Client: What is the target?

Consultant: It is D,D-heptose 1,7-bisphosphate phosphatase from Ignavibacteria, or possibly one domain of it. The site spans a helix, the loop after it and an adjoining strand.

Client: Our binder is a nanobody, and both chains are numbered sequentially.

Target: MKPSSRALFLDRDGTINEEVHFLSSPNEVRLIPGSAKAIREARQHGYKVFIITNQSGIARGYLTEIDLHHVHKRLLHLLAEEEAFIDDIYYCPHHPEAGIPPLNTVCPCRKPKPGMLLKAQEEHGVDLSQSFVIGDRIIDIETGHNAGARSILVLTGYGTTERSQLETSPTAKPEYIAQNLLDAVRYILSLNHQTNRENP

Starting design: EVQLVESGGGLVQAGGSLRLSCVASGISIANAPMAWYRQPPGNERDWVATIVGHITAYADSVKGRFTVSRDNAKNTLYLQMNSLEPEDTATYYCWDASRNIWGQGTLVTVSS

In silico complex, binder last:
Amino acid sequence: MKPSSRALFLDRDGTINEEVHFLSSPNEVRLIPGSAKAIREARQHGYKVFIITNQSGIARGYLTEIDLHHVHKRLLHLLAEEEAFIDDIYYCPHHPEAGIPPLNTVCPCRKPKPGMLLKAQEEHGVDLSQSFVIGDRIIDIETGHNAGARSILVLTGYGTTERSQLETSPTAKPEYIAQNLLDAVRYILSLNHQTNRENP
Amino acid sequence: EVQLVESGGGLVQAGGSLRLSCVASGISIANAPMAWYRQPPGNERDWVATIVGHITAYADSVKGRFTVSRDNAKNTLYLQMNSLEPEDTATYYCWDASRNIWGQGTLVTVSS
Repeated sequence: MKPSSRALFLDRDGTINEEVHFLSSPNEVRLIPGSAKAIREARQHGYKVFIITNQSGIARGYLTEIDLHHVHKRLLHLLAEEEAFIDDIYYCPHHPEAGIPPLNTVCPCRKPKPGMLLKAQEEHGVDLSQSFVIGDRIIDIETGHNAGARSILVLTGYGTTERSQLETSPTAKPEYIAQNLLDAVRYILSLNHQTNRENP
Repeated sequence: EVQLVESGGGLVQAGGSLRLSCVASGISIANAPMAWYRQPPGNERDWVATIVGHITAYADSVKGRFTVSRDNAKNTLYLQMNSLEPEDTATYYCWDASRNIWGQGTLVTVSS
């Protein structure tokens, strides 16, 4: 039994799969090259892997939870074909202002609030202080900070634009800025070689 | 001790059905990412089906014929296999992806 309760919390769009704005159909799901390999390598080294995603398109009426379910089925299919697996998927369907009741509400789960990470900690026994949030937006970095986790920005998706804004941001600095998810995971794994330890 | 034990394999004629069971002990699989794999004679293991939370995904070769599910009360993962073909002949393995634990496998033989 692996003793690690460490995890990677991955944004979905622009990090694992290509950003297409309010992704609503399985036909639109395309993995970013190297994403499955990154997930597989992280899991091989004892990290649990979770998806955390804001899906305000549901509140806005652009897609349904049924549509989202089918998107996630396709995503899991594509990953499994490359032997990459996700421990769980967390999403926030809310927006504090936009959309229809009951989803147009303030909630604890919408990034940068840490609710999805806290739920994974409760459900899967994750040690957030030994875990990373990886995403293509400043909001992902802030989510990590708000949960007491470490954070990495990827330059896929919105990452290049978001990096420019980080230089003037007073609140959130990622530990590392990675070209893509595979680069982010390999950075994380390089840290483990410095402290190569089995649990008691 | 955590164990996964498969059962329900056997000999079946083409077109037939079987239901495989994978009973977990020592842990709850209710929130665990689980998968079925199969290993045809003389070949590598192939992914068959995955269940993560309420989401299921299937290999193209079995889609529409196989269904993965779980029964939390019995701590059991199932694979319902319908419209079986000789190409489905393999040893079927249950896998807990979170803990990287495999069952011992159960043999399914589909005769023409």

Consultant: The structures are computed rather than measured, as is every verdict on whether binding rises, falls or holds. Each substitution is compared with the template, the best design so far.

Client: The first step is S98L in CDR3, where Ser98 only grazes the target's Arg43, Lys48 and Asp87. I claim it binds better. Do you agree?

Consultant: I disagree; predicted binding is far worse. No reliable pose emerges. Leucine may be too bulky or greasy for these charged neighbours.

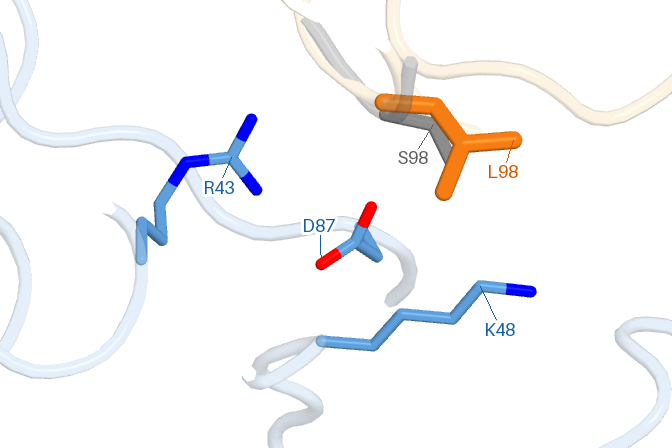
S98L near target Arg43, Lys48 and Asp87, with the old side chain gray, the new one orange and target residues blue. These views use one predicted model apiece and draw its polar contacts as dashes; a bond that most other predictions lack is treated as absent in the text.

Client: In CDR1, Pro33 rests against the target's Asp87. Is P33Y a gain-of-affinity substitution?

Consultant: No, predicted affinity drops sharply, and the placement becomes uncertain. Proline's compact ring may fit where tyrosine cannot.

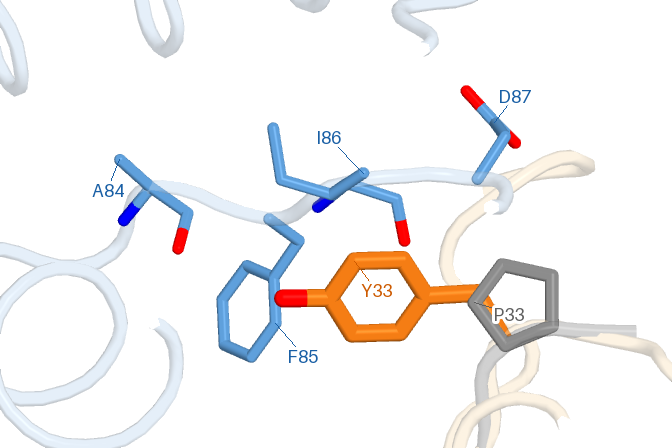
P33Y laid onto the template's pose, with target Ala84, Phe85, Ile86 and Asp87.

Client: Would S98Q, a polar replacement for that lightly touching serine, strengthen the grip?

Consultant: No, the modelled grip is much weaker, with no dependable pose. Polarity doesn't help, so size seems the likelier problem.

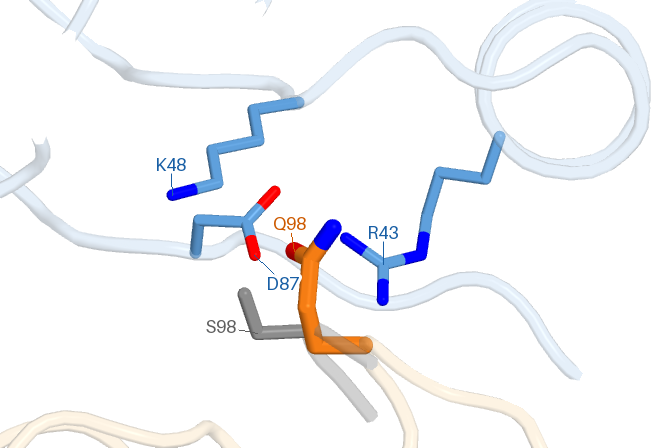
S98Q with target Arg43, Lys48 and Asp87.

Client: Val52 in CDR2 packs against the target's Leu76 and Asp88. Is V52H positive, negative or null for affinity?

Consultant: Strongly negative, by prediction. The binder finds no convincing position. A larger, polar ring probably suits Leu76 less than valine does.

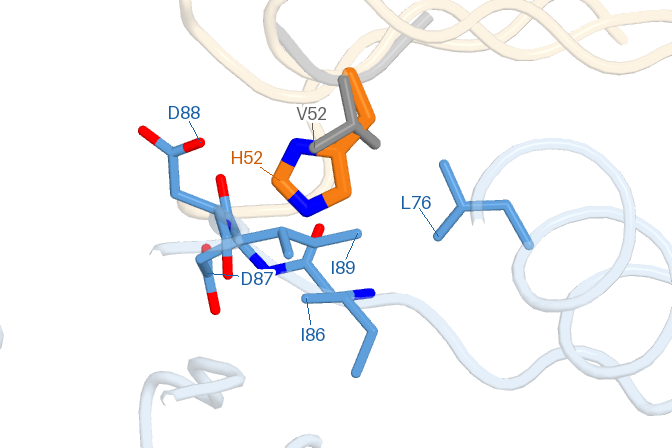
V52H laid onto the template's pose, with target Leu76, Ile86, Asp87, Asp88 and Ile89.

Client: I propose that P33I, replacing the proline against Asp87, makes a better binder.

Consultant: The prediction is a far worse one, without a settled pose. A nonpolar side chain isn't enough; proline's shape or backbone rigidity may matter.

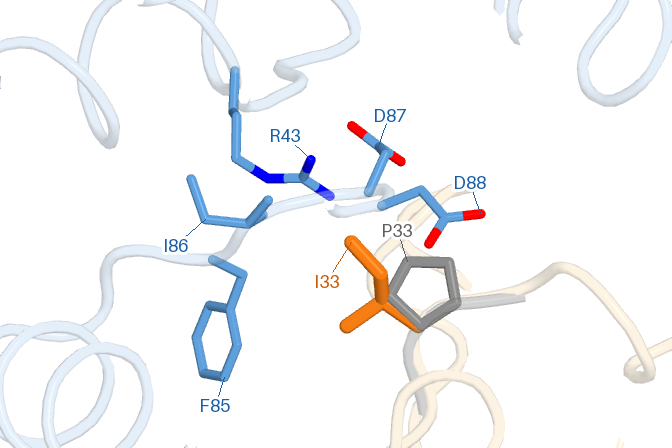
P33I laid onto the template's pose, with target Arg43, Phe85, Ile86, Asp87 and Asp88.

Client: Does S98V gain affinity where serine brushes Arg43, Lys48 and Asp87?

Consultant: No, computed affinity falls steeply, and the pose is unresolved. Even this modest enlargement seems unwelcome, though serine's faint contacts don't explain why.

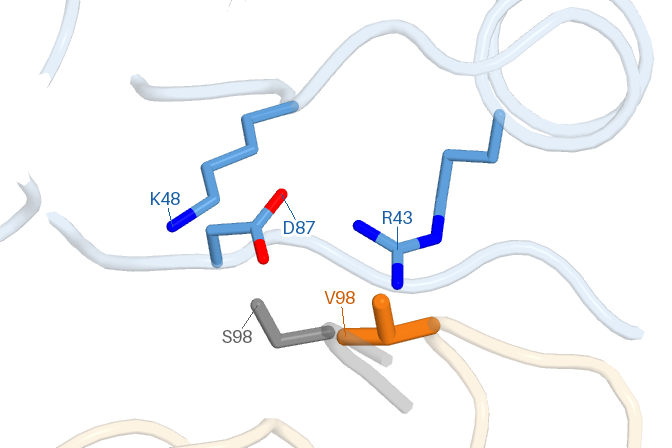
S98V with target Arg43, Lys48 and Asp87.

Client: Ala97 in CDR3 hydrogen-bonds through its backbone to the target's Arg43. Would A97E tighten the hold?

Consultant: No, it is expected to loosen it. Glutamate could in principle pair with arginine, but no trustworthy pose supports that. Its length or charge may disturb the backbone contact.

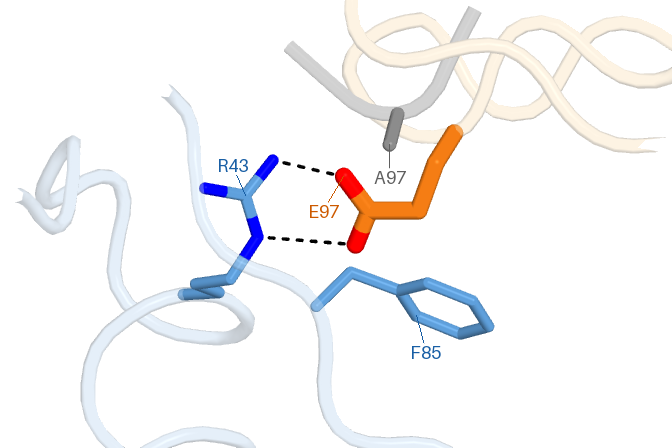
A97E with target Arg43 and Phe85.

Client: Tyr58 in CDR2 makes a backbone hydrogen bond to the target's His77. How do you rate Y58S?

Consultant: Strongly positive in the predictions, so it becomes the template. The backbone bond survives, and the binder's Asn31 gains a hydrogen bond to the backbone of target Glu123. Shedding the ring may let the nanobody settle more comfortably.

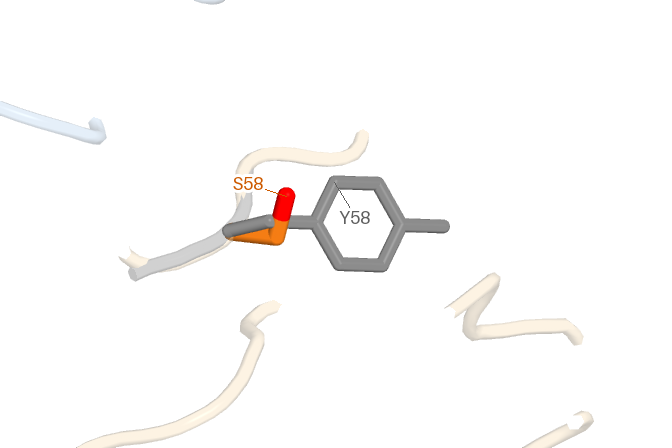
Y58S, with no target residue close enough to be drawn.

Client: Take that Asn31 in CDR1, bonded to Glu123's backbone. My claim is that N31D binds better.

Consultant: I disagree; it is predicted to bind far worse. Aspartate loses the bond and only skims the target's Asp87, Glu123 and His124. Those two acids probably repel it.

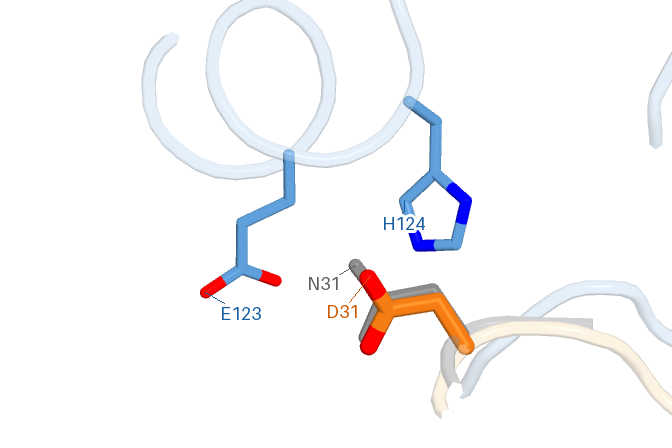
N31D with target Glu123 and His124.

Client: Is N31T, replacing the same bonded asparagine, a gain in affinity?

Consultant: No, predicted affinity is about unchanged, and the template keeps Asn31. Threonine also loses the bond and skims the same residues, while the binder's Pro33 picks up target Ile86. The bond therefore looks dispensable, which points to charge as aspartate's problem.

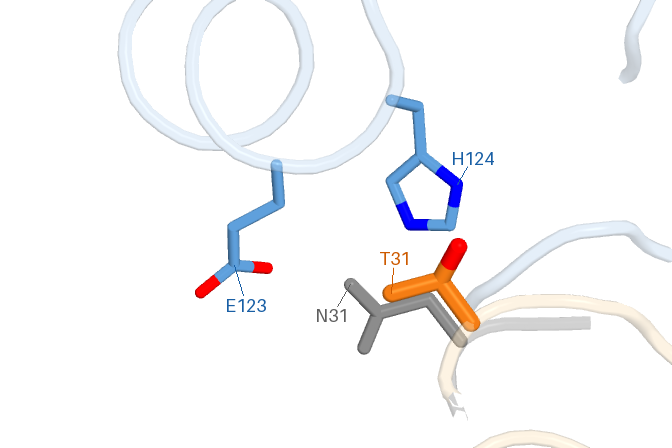
N31T with target Glu123 and His124.

Client: Ser58 holds the backbone bond to His77. Would S58F strengthen binding?

Consultant: No, modelled binding weakens greatly. That bond remains, but the binder's Trp47 and Thr50 lose their packing against target Phe85. Both aromatics trail serine here, suggesting that bulk shifts the interface.

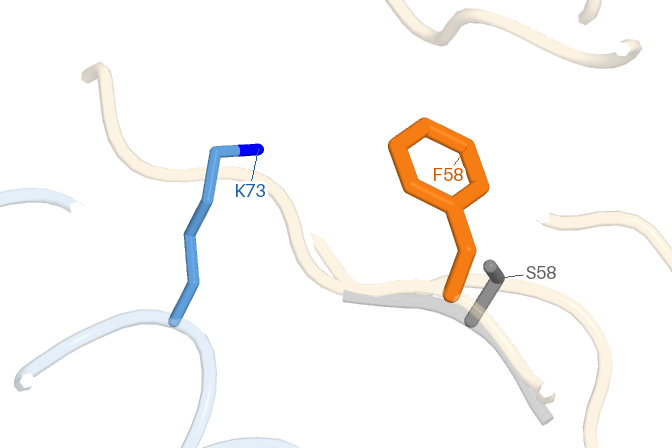
S58F with target Lys73.

Client: How would you rate P33Q, at the proline that leans on Asp87?

Consultant: Very negative, as computed, with no credible pose. Aromatic, aliphatic and polar replacements all fare badly, so proline's own geometry probably matters.

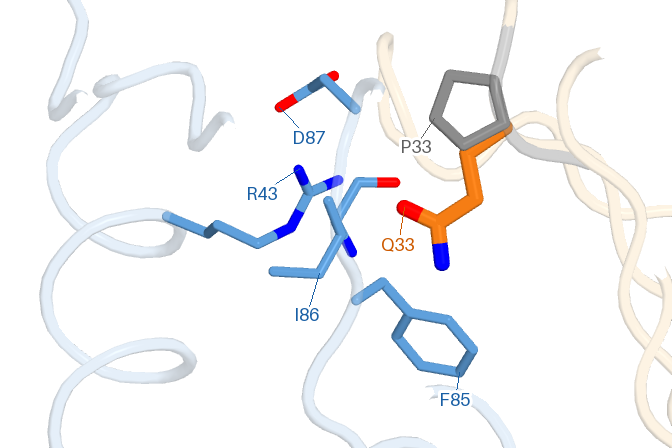
P33Q laid onto the template's pose, with target Arg43, Phe85, Ile86 and Asp87.

Client: Gly53 in CDR2 has no steady contact with the target. Say I claim G53R is a better binder.

Consultant: I agree; it is predicted to bind better, and it joins Ser58 in the template. Arginine forms salt bridges with the target's Asp88 and Glu123. Its long, positive side chain reaches this acidic patch, apparently outweighing the loss of packing between binder Ala97 and target Phe85.

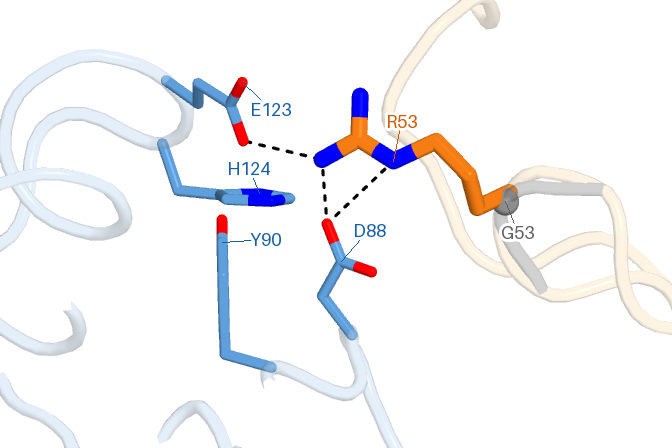
G53R with target Asp88, Tyr90, Glu123 and His124.

Client: Thr50 in CDR2 sits against the target's Phe85. Is T50I a gain-of-affinity substitution?

Consultant: Yes, predicted affinity improves, and the template takes it on. Isoleucine packs against both Leu76 and Phe85, a hydrophobic pair that likely prefers it to threonine's hydroxyl. Meanwhile the binder's Trp47 trades Phe85 for Glu81, and its Ala57 leaves Leu76.

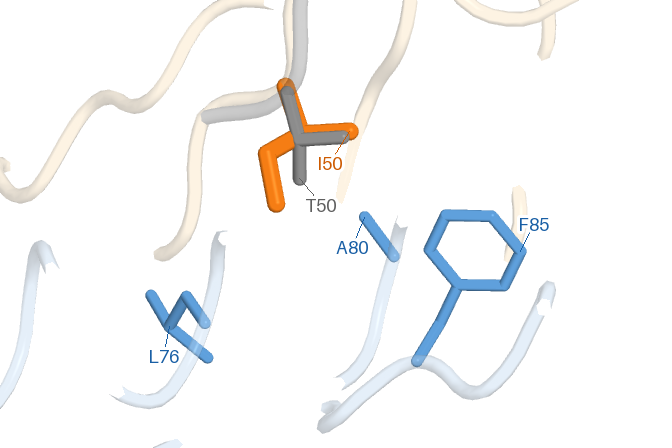
T50I with target Leu76, Ala80 and Phe85.

Client: With Ile50 against Leu76 and Phe85, would I50K strengthen the grip?

Consultant: No, the expected grip is far weaker. Lysine packs against the target's Leu76, Ala80 and Phe85 and hydrogen-bonds to Leu76's backbone. That presumably cannot repay the cost of burying a charge among nonpolar residues.

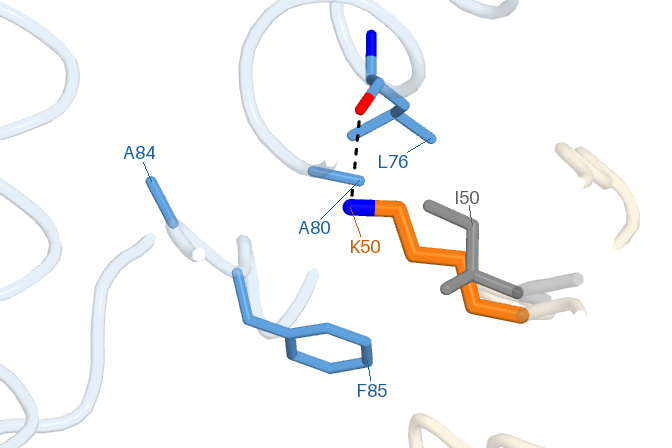
I50K with target Leu76, Ala80, Ala84 and Phe85.

Client: Which design is best overall?

Consultant: T50I/G53R/Y58S, which is predicted to bind far better than the start and has a confidently modelled interface.

Final design: EVQLVESGGGLVQAGGSLRLSCVASGISIANAPMAWYRQPPGNERDWVAIIVRHITASADSVKGRFTVSRDNAKNTLYLQMNSLEPEDTATYYCWDASRNIWGQGTLVTVSS

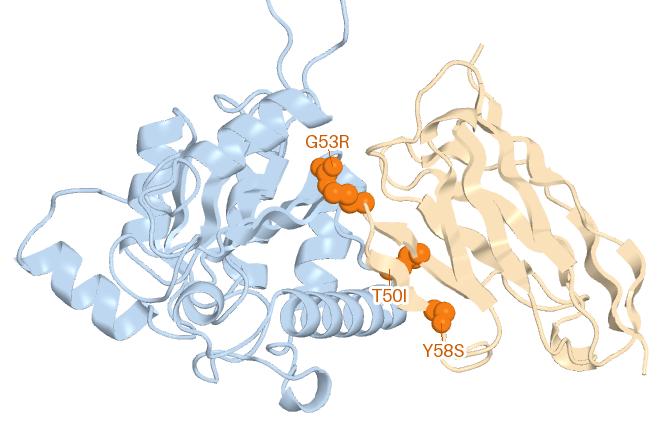
The whole final complex, with the target pale blue, the binder pale orange and side chains that differ from the start as orange spheres.

Client: What does this target want from a binder?

Consultant: The predictions favor an interface carried largely by CDR2. They want nonpolar side chains around the target's Leu76 and Phe85, supplied by Ile50 and Val52, and a long positive one, Arg53, for Asp88 and Glu123. Position 58 does best small, with its backbone bonding to His77.

The binder's Trp47, Ile55, Thr56 and Ala57 line the target's helix, and Trp95 meets Phe85, though none of these is varied here. The predictions also favor keeping Pro33, Ala97 and Ser98, with neutral asparagine or threonine at 31. They disfavor acids at 31 and 97, lysine at 50, histidine at 52, aromatics at 58 and extra bulk at 33 or 98.